The target is the transcriptional activator HlyU from Phreatobacter stygius, or possibly one domain of it: MSFLKSLFGRRAASEEAKAPDPAHALEYKGFVIRATPFKNEGQFQTAGSIEKEIDGVRQEHKFLRADRHASFEDAVTFSLSKGRQIIDEQGDRVFR

The starting binder is a 112-residue nanobody: EVQLVESGGGLVQAGGSLRLSCVASGITKPQILMAWYRQPPGNERDWVATILEDVTSYADSVKGRFTVSRDNAKNTLYLQMNSLEPEDTATYYCWDRQNSIWGQGTLVTVSS

Backbone model:
Amino acid sequence: MSFLKSLFGRRAASEEAKAPDPAHALEYKGFVIRATPFKNEGQFQTAGSIEKEIDGVRQEHKFLRADRHASFEDAVTFSLSKGRQIIDEQGDRVFR
Amino acid sequence: EVQLVESGGGLVQAGGSLRLSCVASGITKPQILMAWYRQPPGNERDWVATILEDVTSYADSVKGRFTVSRDNAKNTLYLQMNSLEPEDTATYYCWDRQNSIWGQGTLVTVSS
Repeated sequence: MSFLKSLFGRRAASEEAKAPDPAHALEYKGFVIRATPFKNEGQFQTAGSIEKEIDGVRQEHKFLRADRHASFEDAVTFSLSKGRQIIDEQGDRVFR
Repeated sequence: EVQLVESGGGLVQAGGSLRLSCVASGITKPQILMAWYRQPPGNERDWVATILEDVTSYADSVKGRFTVSRDNAKNTLYLQMNSLEPEDTATYYCWDRQNSIWGQGTLVTVSS
């Protein structure tokens, strides 16, 4: 009965997930781009999110691409670059 | 060997300005994403600003006061710091993500 409560309470009281590294995020044209690459078959895959508050409502678009990188640092950089490209191409339409 | 050398730190009165430089040598990969961090005395290293190509992003505490820029011909990253406050006192570090290297730091002291 209390196993999940004990485990959940201790974990929730300390820290759930590591806060996003600010260097893995960019503010661009009123959006926030976040790089969230992940390991896939020994490489790091381009992935991230684009966020904006529109009329008091937080909007979010997640993106993932097929390209992979040998280094995590390159994956972060290219994920941010892809987010910028998406914003330049679509603007607020990315949320529709 | 890749090296980053910060300079331009020093003692300045509150309200003053400083311009920091971070000169890179021995670069083996293009410098695409770079950042400034600072470490206040007795505290952890805090993010200050990021530059990705021509896109810049700043910590809330420095927005409107600090400007990052770069001169690719000189392999130099700059941090223009205006309206300095005592809370800006820290050792400032530049970071090159592609080359995975930190600079040695330059101390900025802001007196009231």

Residues are numbered sequentially along each chain, with no antibody scheme. Every structure and outcome here is a computed prediction, not a laboratory measurement.

The site on the target combines a loop and strand, running from D21 to Y28, with S71 and a helical face spanning E73 to R84. In the starting model, the binder's CDR1 lays I32 and L33 against target T77. In CDR2, L52, V55 and S57 share target L26, while E53 and D54 form salt bridges with target R84. CDR3 reaches target A23, H24 and the helix, and the framework meets target P22 and E27. Every substitution below is in the binder.

## Mutant 1: CDR2

L52H, V55I and S57Y together are predicted to bind far worse than the starting design. The original residues all pack against target L26, and S57 also hydrogen bonds to the backbone of target E27. A polar ring and two larger side chains may not fit this patch, but the mutant has no reliable pose to show which is responsible.

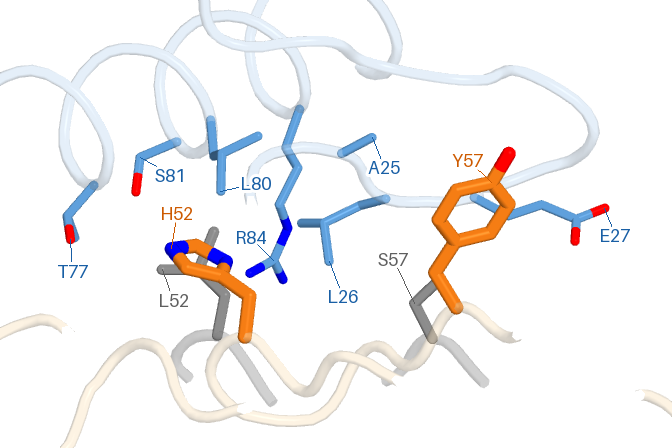
L52H and S57Y near target L26, E27 and L80, with old side chains gray, new ones orange and target residues blue. The close-ups each come from a single predicted structure, whose polar contacts are dashed; the discussion ignores those that don't recur across predictions.

## Mutant 2: CDR1 and position 57

The calculation strongly disfavors K29G, L33Y and S57L, and cannot place the binder with confidence. Binder K29 only grazes target D74, but L33 sits against target T77 and L80, where tyrosine may be too bulky. Leucine at 57 also lacks serine's hydroxyl. The individual effects cannot be separated.

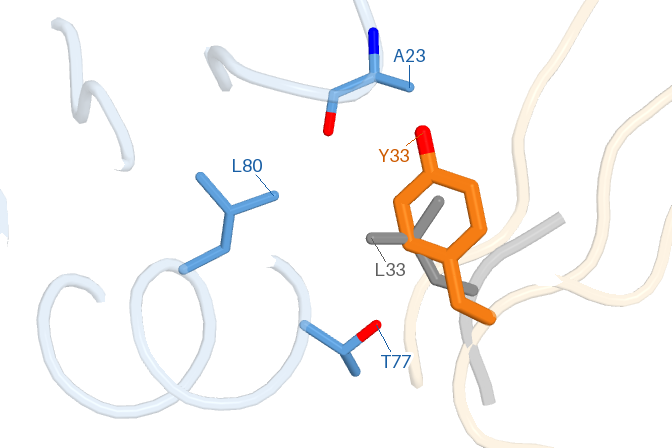
L33Y beside target A23, T77 and L80.

## Mutant 3: positions 32, 50 and 57

I32A, T50R and S57K underperform badly in silico, leaving no dependable pose. Alanine shortens the side chain that covers target T77. Binder T50 and S57 both lie by target L26, so their replacements plausibly crowd long, charged chains against a hydrophobic surface. The starting design stays ahead.

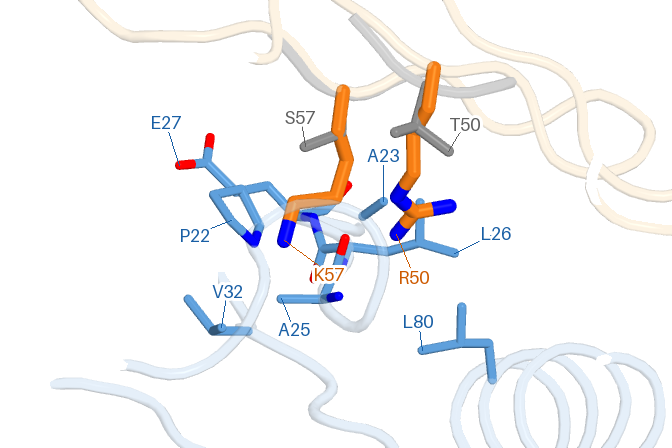
T50R and S57K laid onto the earlier design's pose, near target A23, L26 and E27.

## Mutant 4: CDR3

Q98N with S100R is predicted to strengthen binding, and this becomes the best design so far. The shorter N98 keeps glutamine's hydrogen bond to target T77, though not its packing. Where S100 hardly reaches target E73, R100 packs against it, bringing positive charge to an acidic part of the helix. Binder R97 also gains a hydrogen bond to the backbone of target A23 and leaves target V76. Arginine's reach is an appealing explanation, but neither substitution is tested alone.

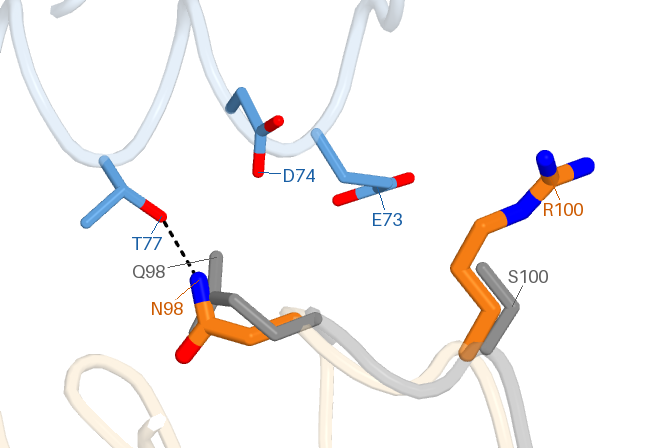
Q98N and S100R beside target E73, D74 and T77.

## Mutant 5: positions 52, 57 and 100

Predicted binding weakens sharply with L52T, S57G and R100G, and no trustworthy pose emerges. All three shrink side chains that touch the target: L52 at L26 and L80, S57 at L26, and R100 at E73. The combined loss of packing is a likely cause.

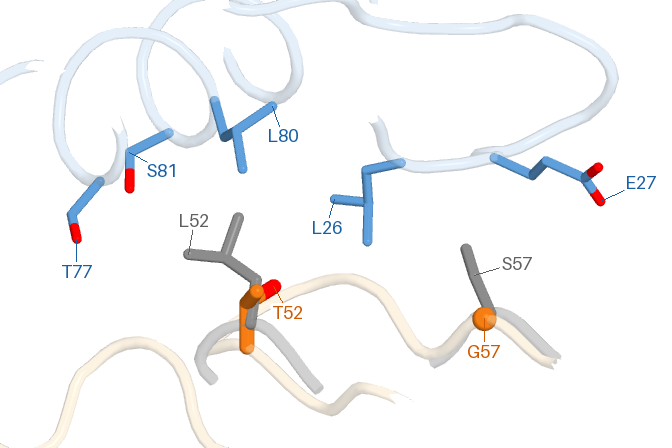
L52T and S57G laid onto the earlier design's pose, near target L26, E27 and L80.

## Mutant 6: positions 30 and 31

P30K plus Q31R is disfavored by the calculation. Neither CDR1 position holds a steady contact with the target before or after, so the contacts do not explain the drop.

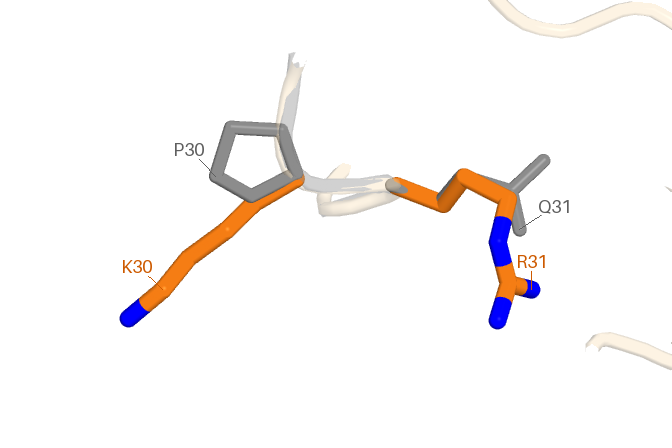
P30K and Q31R, with the old binder laid onto the new pose and no target residue close enough to draw.

## Mutant 7: position 30

P30K alone leaves predicted binding about the same and is not kept. Like proline, the lysine makes no lasting target contact. This casts suspicion on Q31R in the previous pair.

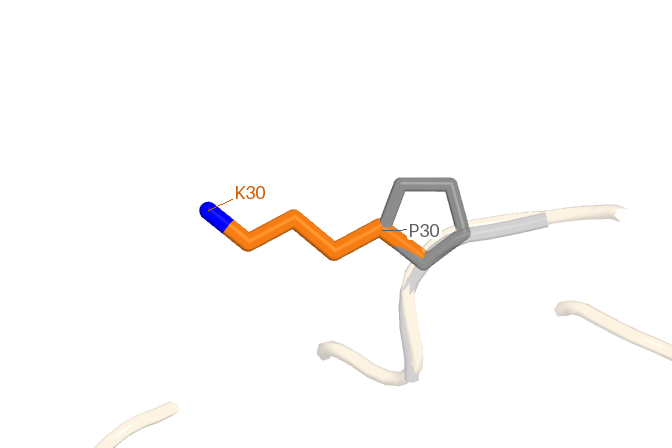
P30K, with the old binder laid onto the new pose and no target residue within drawing range.

## Mutant 8: positions 52, 53 and 56

The combination of L52M, E53D and T56R is predicted to bind much worse, with no reliable pose. Flexible methionine replaces the leucine on target L26 and L80, aspartate shortens the acid paired with target R84, and arginine replaces a threonine that just brushes target E27. The result cannot be pinned on any one of them.

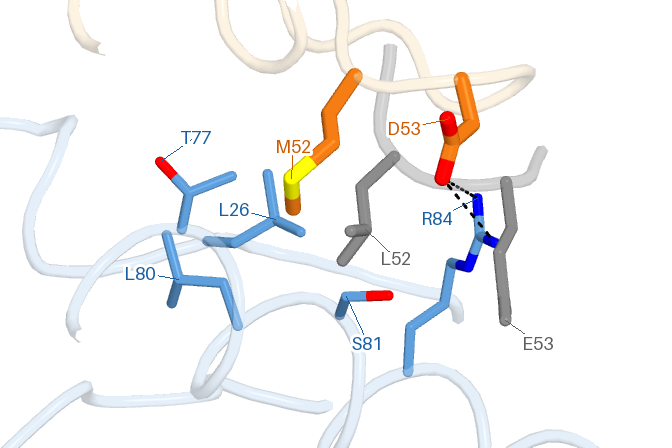
L52M and E53D near target L26, L80 and R84.

## Mutant 9: position 54

D54W is strongly disfavored by the calculation. Tryptophan hydrogen bonds to target Y28 and packs on target R84, but gives up aspartate's salt bridge with that arginine. Binder R97 also trades its backbone hydrogen bond at target A23 for packing on V76. Charge pairing seems to be worth more here than a large aromatic surface.

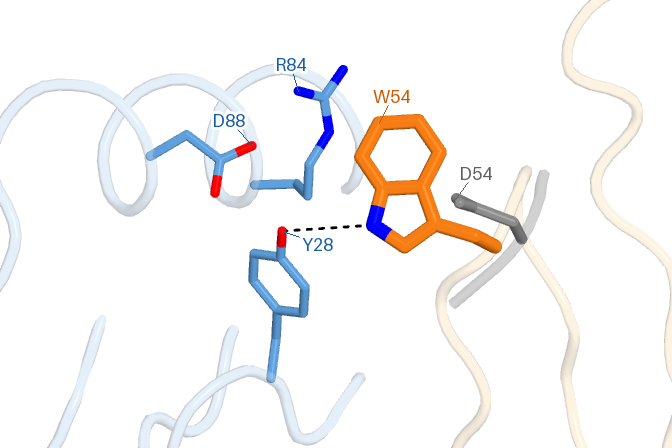
D54W among target Y28, R84 and D88.

## Mutant 10: position 31

On its own, Q31R underperforms in silico, which suggests it accounts for mutant 6. Neither glutamine nor arginine touches the target consistently. An indirect effect on the CDR1 loop is possible, but the contacts give no answer.

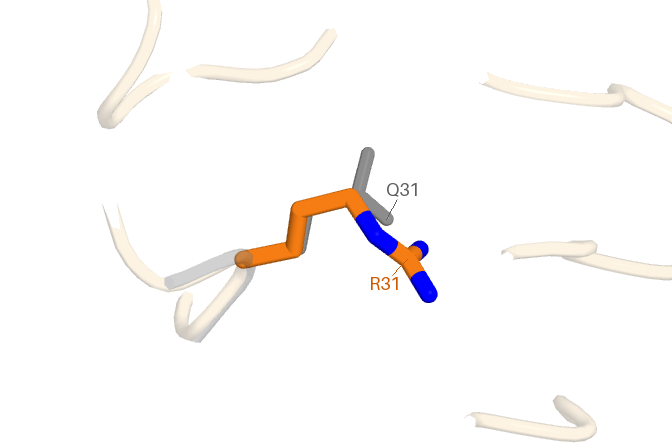
Q31R, with the old binder laid onto the new pose and no target residue near enough to show.

## Mutant 11: positions 32, 52 and 55

I32L, L52M and V55Y are predicted to weaken binding greatly, and the binder's placement becomes uncertain. Binder V55 nestles against target L26, Y28 and R84, where a tyrosine ring may not fit. The other substitutions stay hydrophobic but reshape the side chains facing target T77, L26 and L80, so they could also contribute.

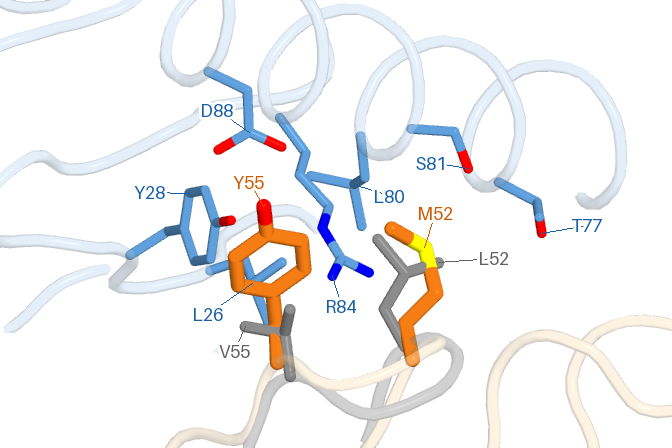
L52M and V55Y laid onto the earlier design's pose, near target L26, Y28, L80 and R84.

## Mutant 12: positions 33 and 52

L33M with L52F is predicted to bind worse than mutant 4, still the best design so far. F52 keeps leucine's contacts with target L26 and L80 and extends to T77 and S81. Meanwhile M33 holds only target L80, losing V76 and T77. The larger ring may be displacing its neighbor, so that wider contact at one position costs packing at another.

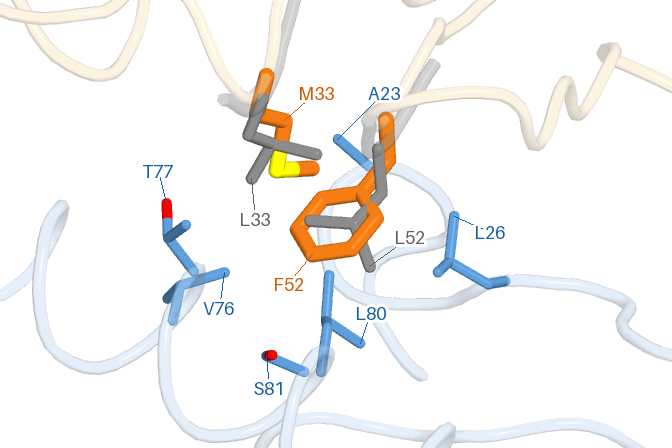
L33M and L52F near target L26, V76, T77, L80 and S81.

## Mutant 13: position 33

L33D is favored by the calculation and becomes the best design so far. Leucine spreads across target V76, T77 and L80, whereas aspartate touches only T77, packing against it and forming a hydrogen bond. Binder R97 now covers target V76. Threonine's hydroxyl suits a polar partner, and that bond, with R97 filling in, may outweigh the lost hydrophobic contact.

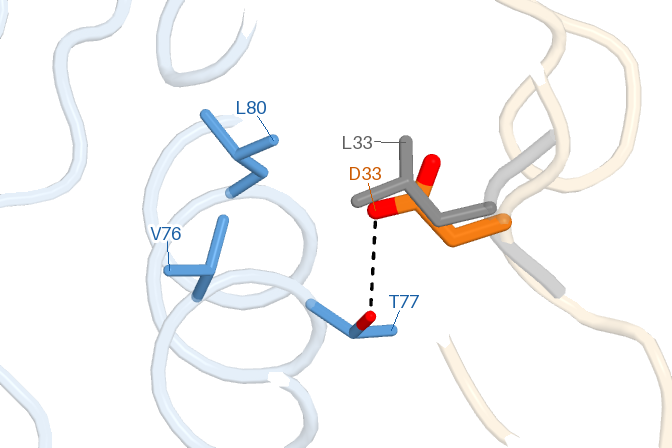
L33D beside target V76, T77 and L80.

## Mutant 14: position 97

Added to the D33 design, R97F underperforms severely in silico and yields no convincing pose. Arginine supplies a hydrogen bond to the backbone of target A23, a salt bridge with E73, and packing on E73 and V76. Phenylalanine can make neither polar interaction, a loss that appears costly in this background.

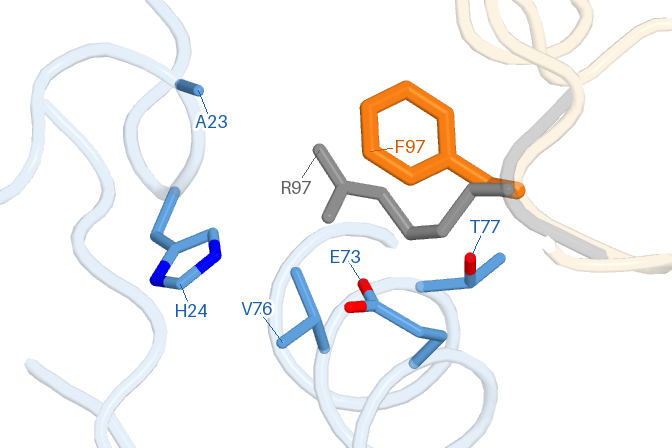
R97F laid onto the earlier design's pose, near target A23, H24, E73 and V76.

## Mutant 15: positions 33, 53 and 97

D33L, E53D and R97F together outperform mutant 13 in silico, giving a new best design so far. The restored L33 trades the hydrogen bond for packing across target V76, T77 and L80, and F97 settles against target A23, H24 and E73. Binder R100 gains a salt bridge with target E73 and packs on S71, while framework Y37 hydrogen bonds to target D21. The shortened D53 loses its salt bridge and only skims target R84.

So the same R97F fares very differently among different neighbors. Perhaps phenylalanine needs a hydrophobic residue at 33, while aspartate there suits arginine at 97. Because E53D arrives too, this remains an inference.

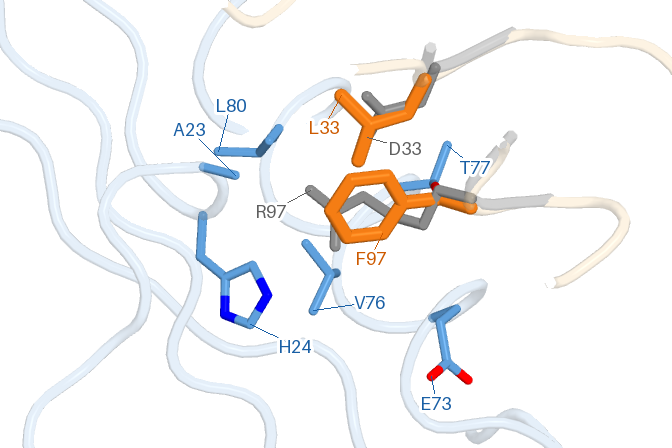
D33L and R97F near target A23, H24, E73, V76, T77 and L80.

## Mutant 16: positions 33, 98 and 100

With L33N, N98H and R100K, the binder is predicted to bind far worse and has no reliable pose. All three alter contacts with the target helix: leucine's hydrophobic packing, asparagine's hydrogen bond to T77 and arginine's hold on S71 and E73. Lysine preserves the charge, but that is not enough in this combination.

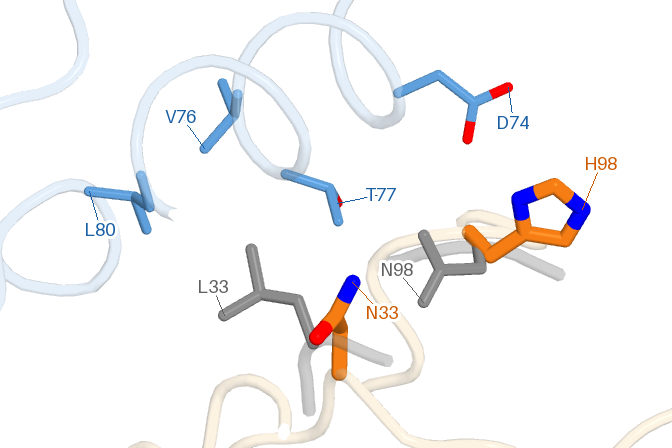
L33N and N98H laid onto the earlier design's pose, near target D74, V76, T77 and L80.

## What the predictions favor

Mutant 15 is the best overall, with a confidently modelled interface and much better predicted binding than the start. It carries E53D, R97F, Q98N and S100R: EVQLVESGGGLVQAGGSLRLSCVASGITKPQILMAWYRQPPGNERDWVATILDDVTSYADSVKGRFTVSRDNAKNTLYLQMNSLEPEDTATYYCWDFNNRIWGQGTLVTVSS

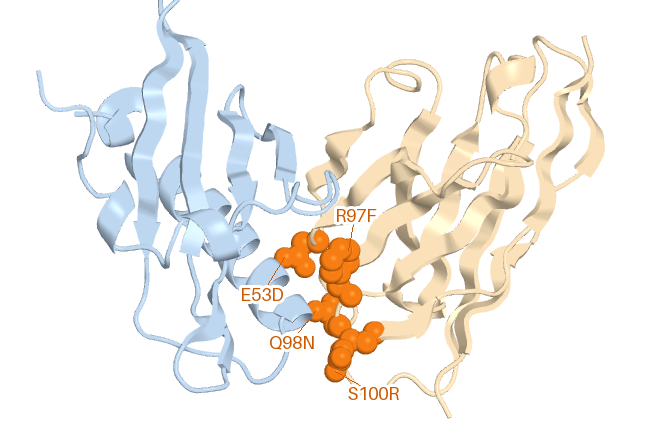
The final complex, with the target pale blue, the binder pale orange and side chains that differ from the start as orange spheres.

The predictions favor a compact hydrophobic center, with binder I32, L33, L52 and V55 covering target L26, Y28, V76, T77 and L80. Small S57 fits against the target strand and bonds to its backbone. Every mutant that changes 52, 55 or 57 does worse, though always with several substitutions at once.

Around that center, they favor complementary polar groups: binder D54 for target R84, R100 for E73, and N98 for T77. The final model also pairs binder K29 with target D74, K63 with E27, and Y37 with D21. Positions 33 and 97 are best chosen together, since aspartate scores well with arginine, and leucine with phenylalanine in the presence of D53.

The calculations argue against tryptophan in place of the acid at 54, arginine at 31, phenylalanine at 97 alongside D33, and reshaping several CDR2 contacts at once.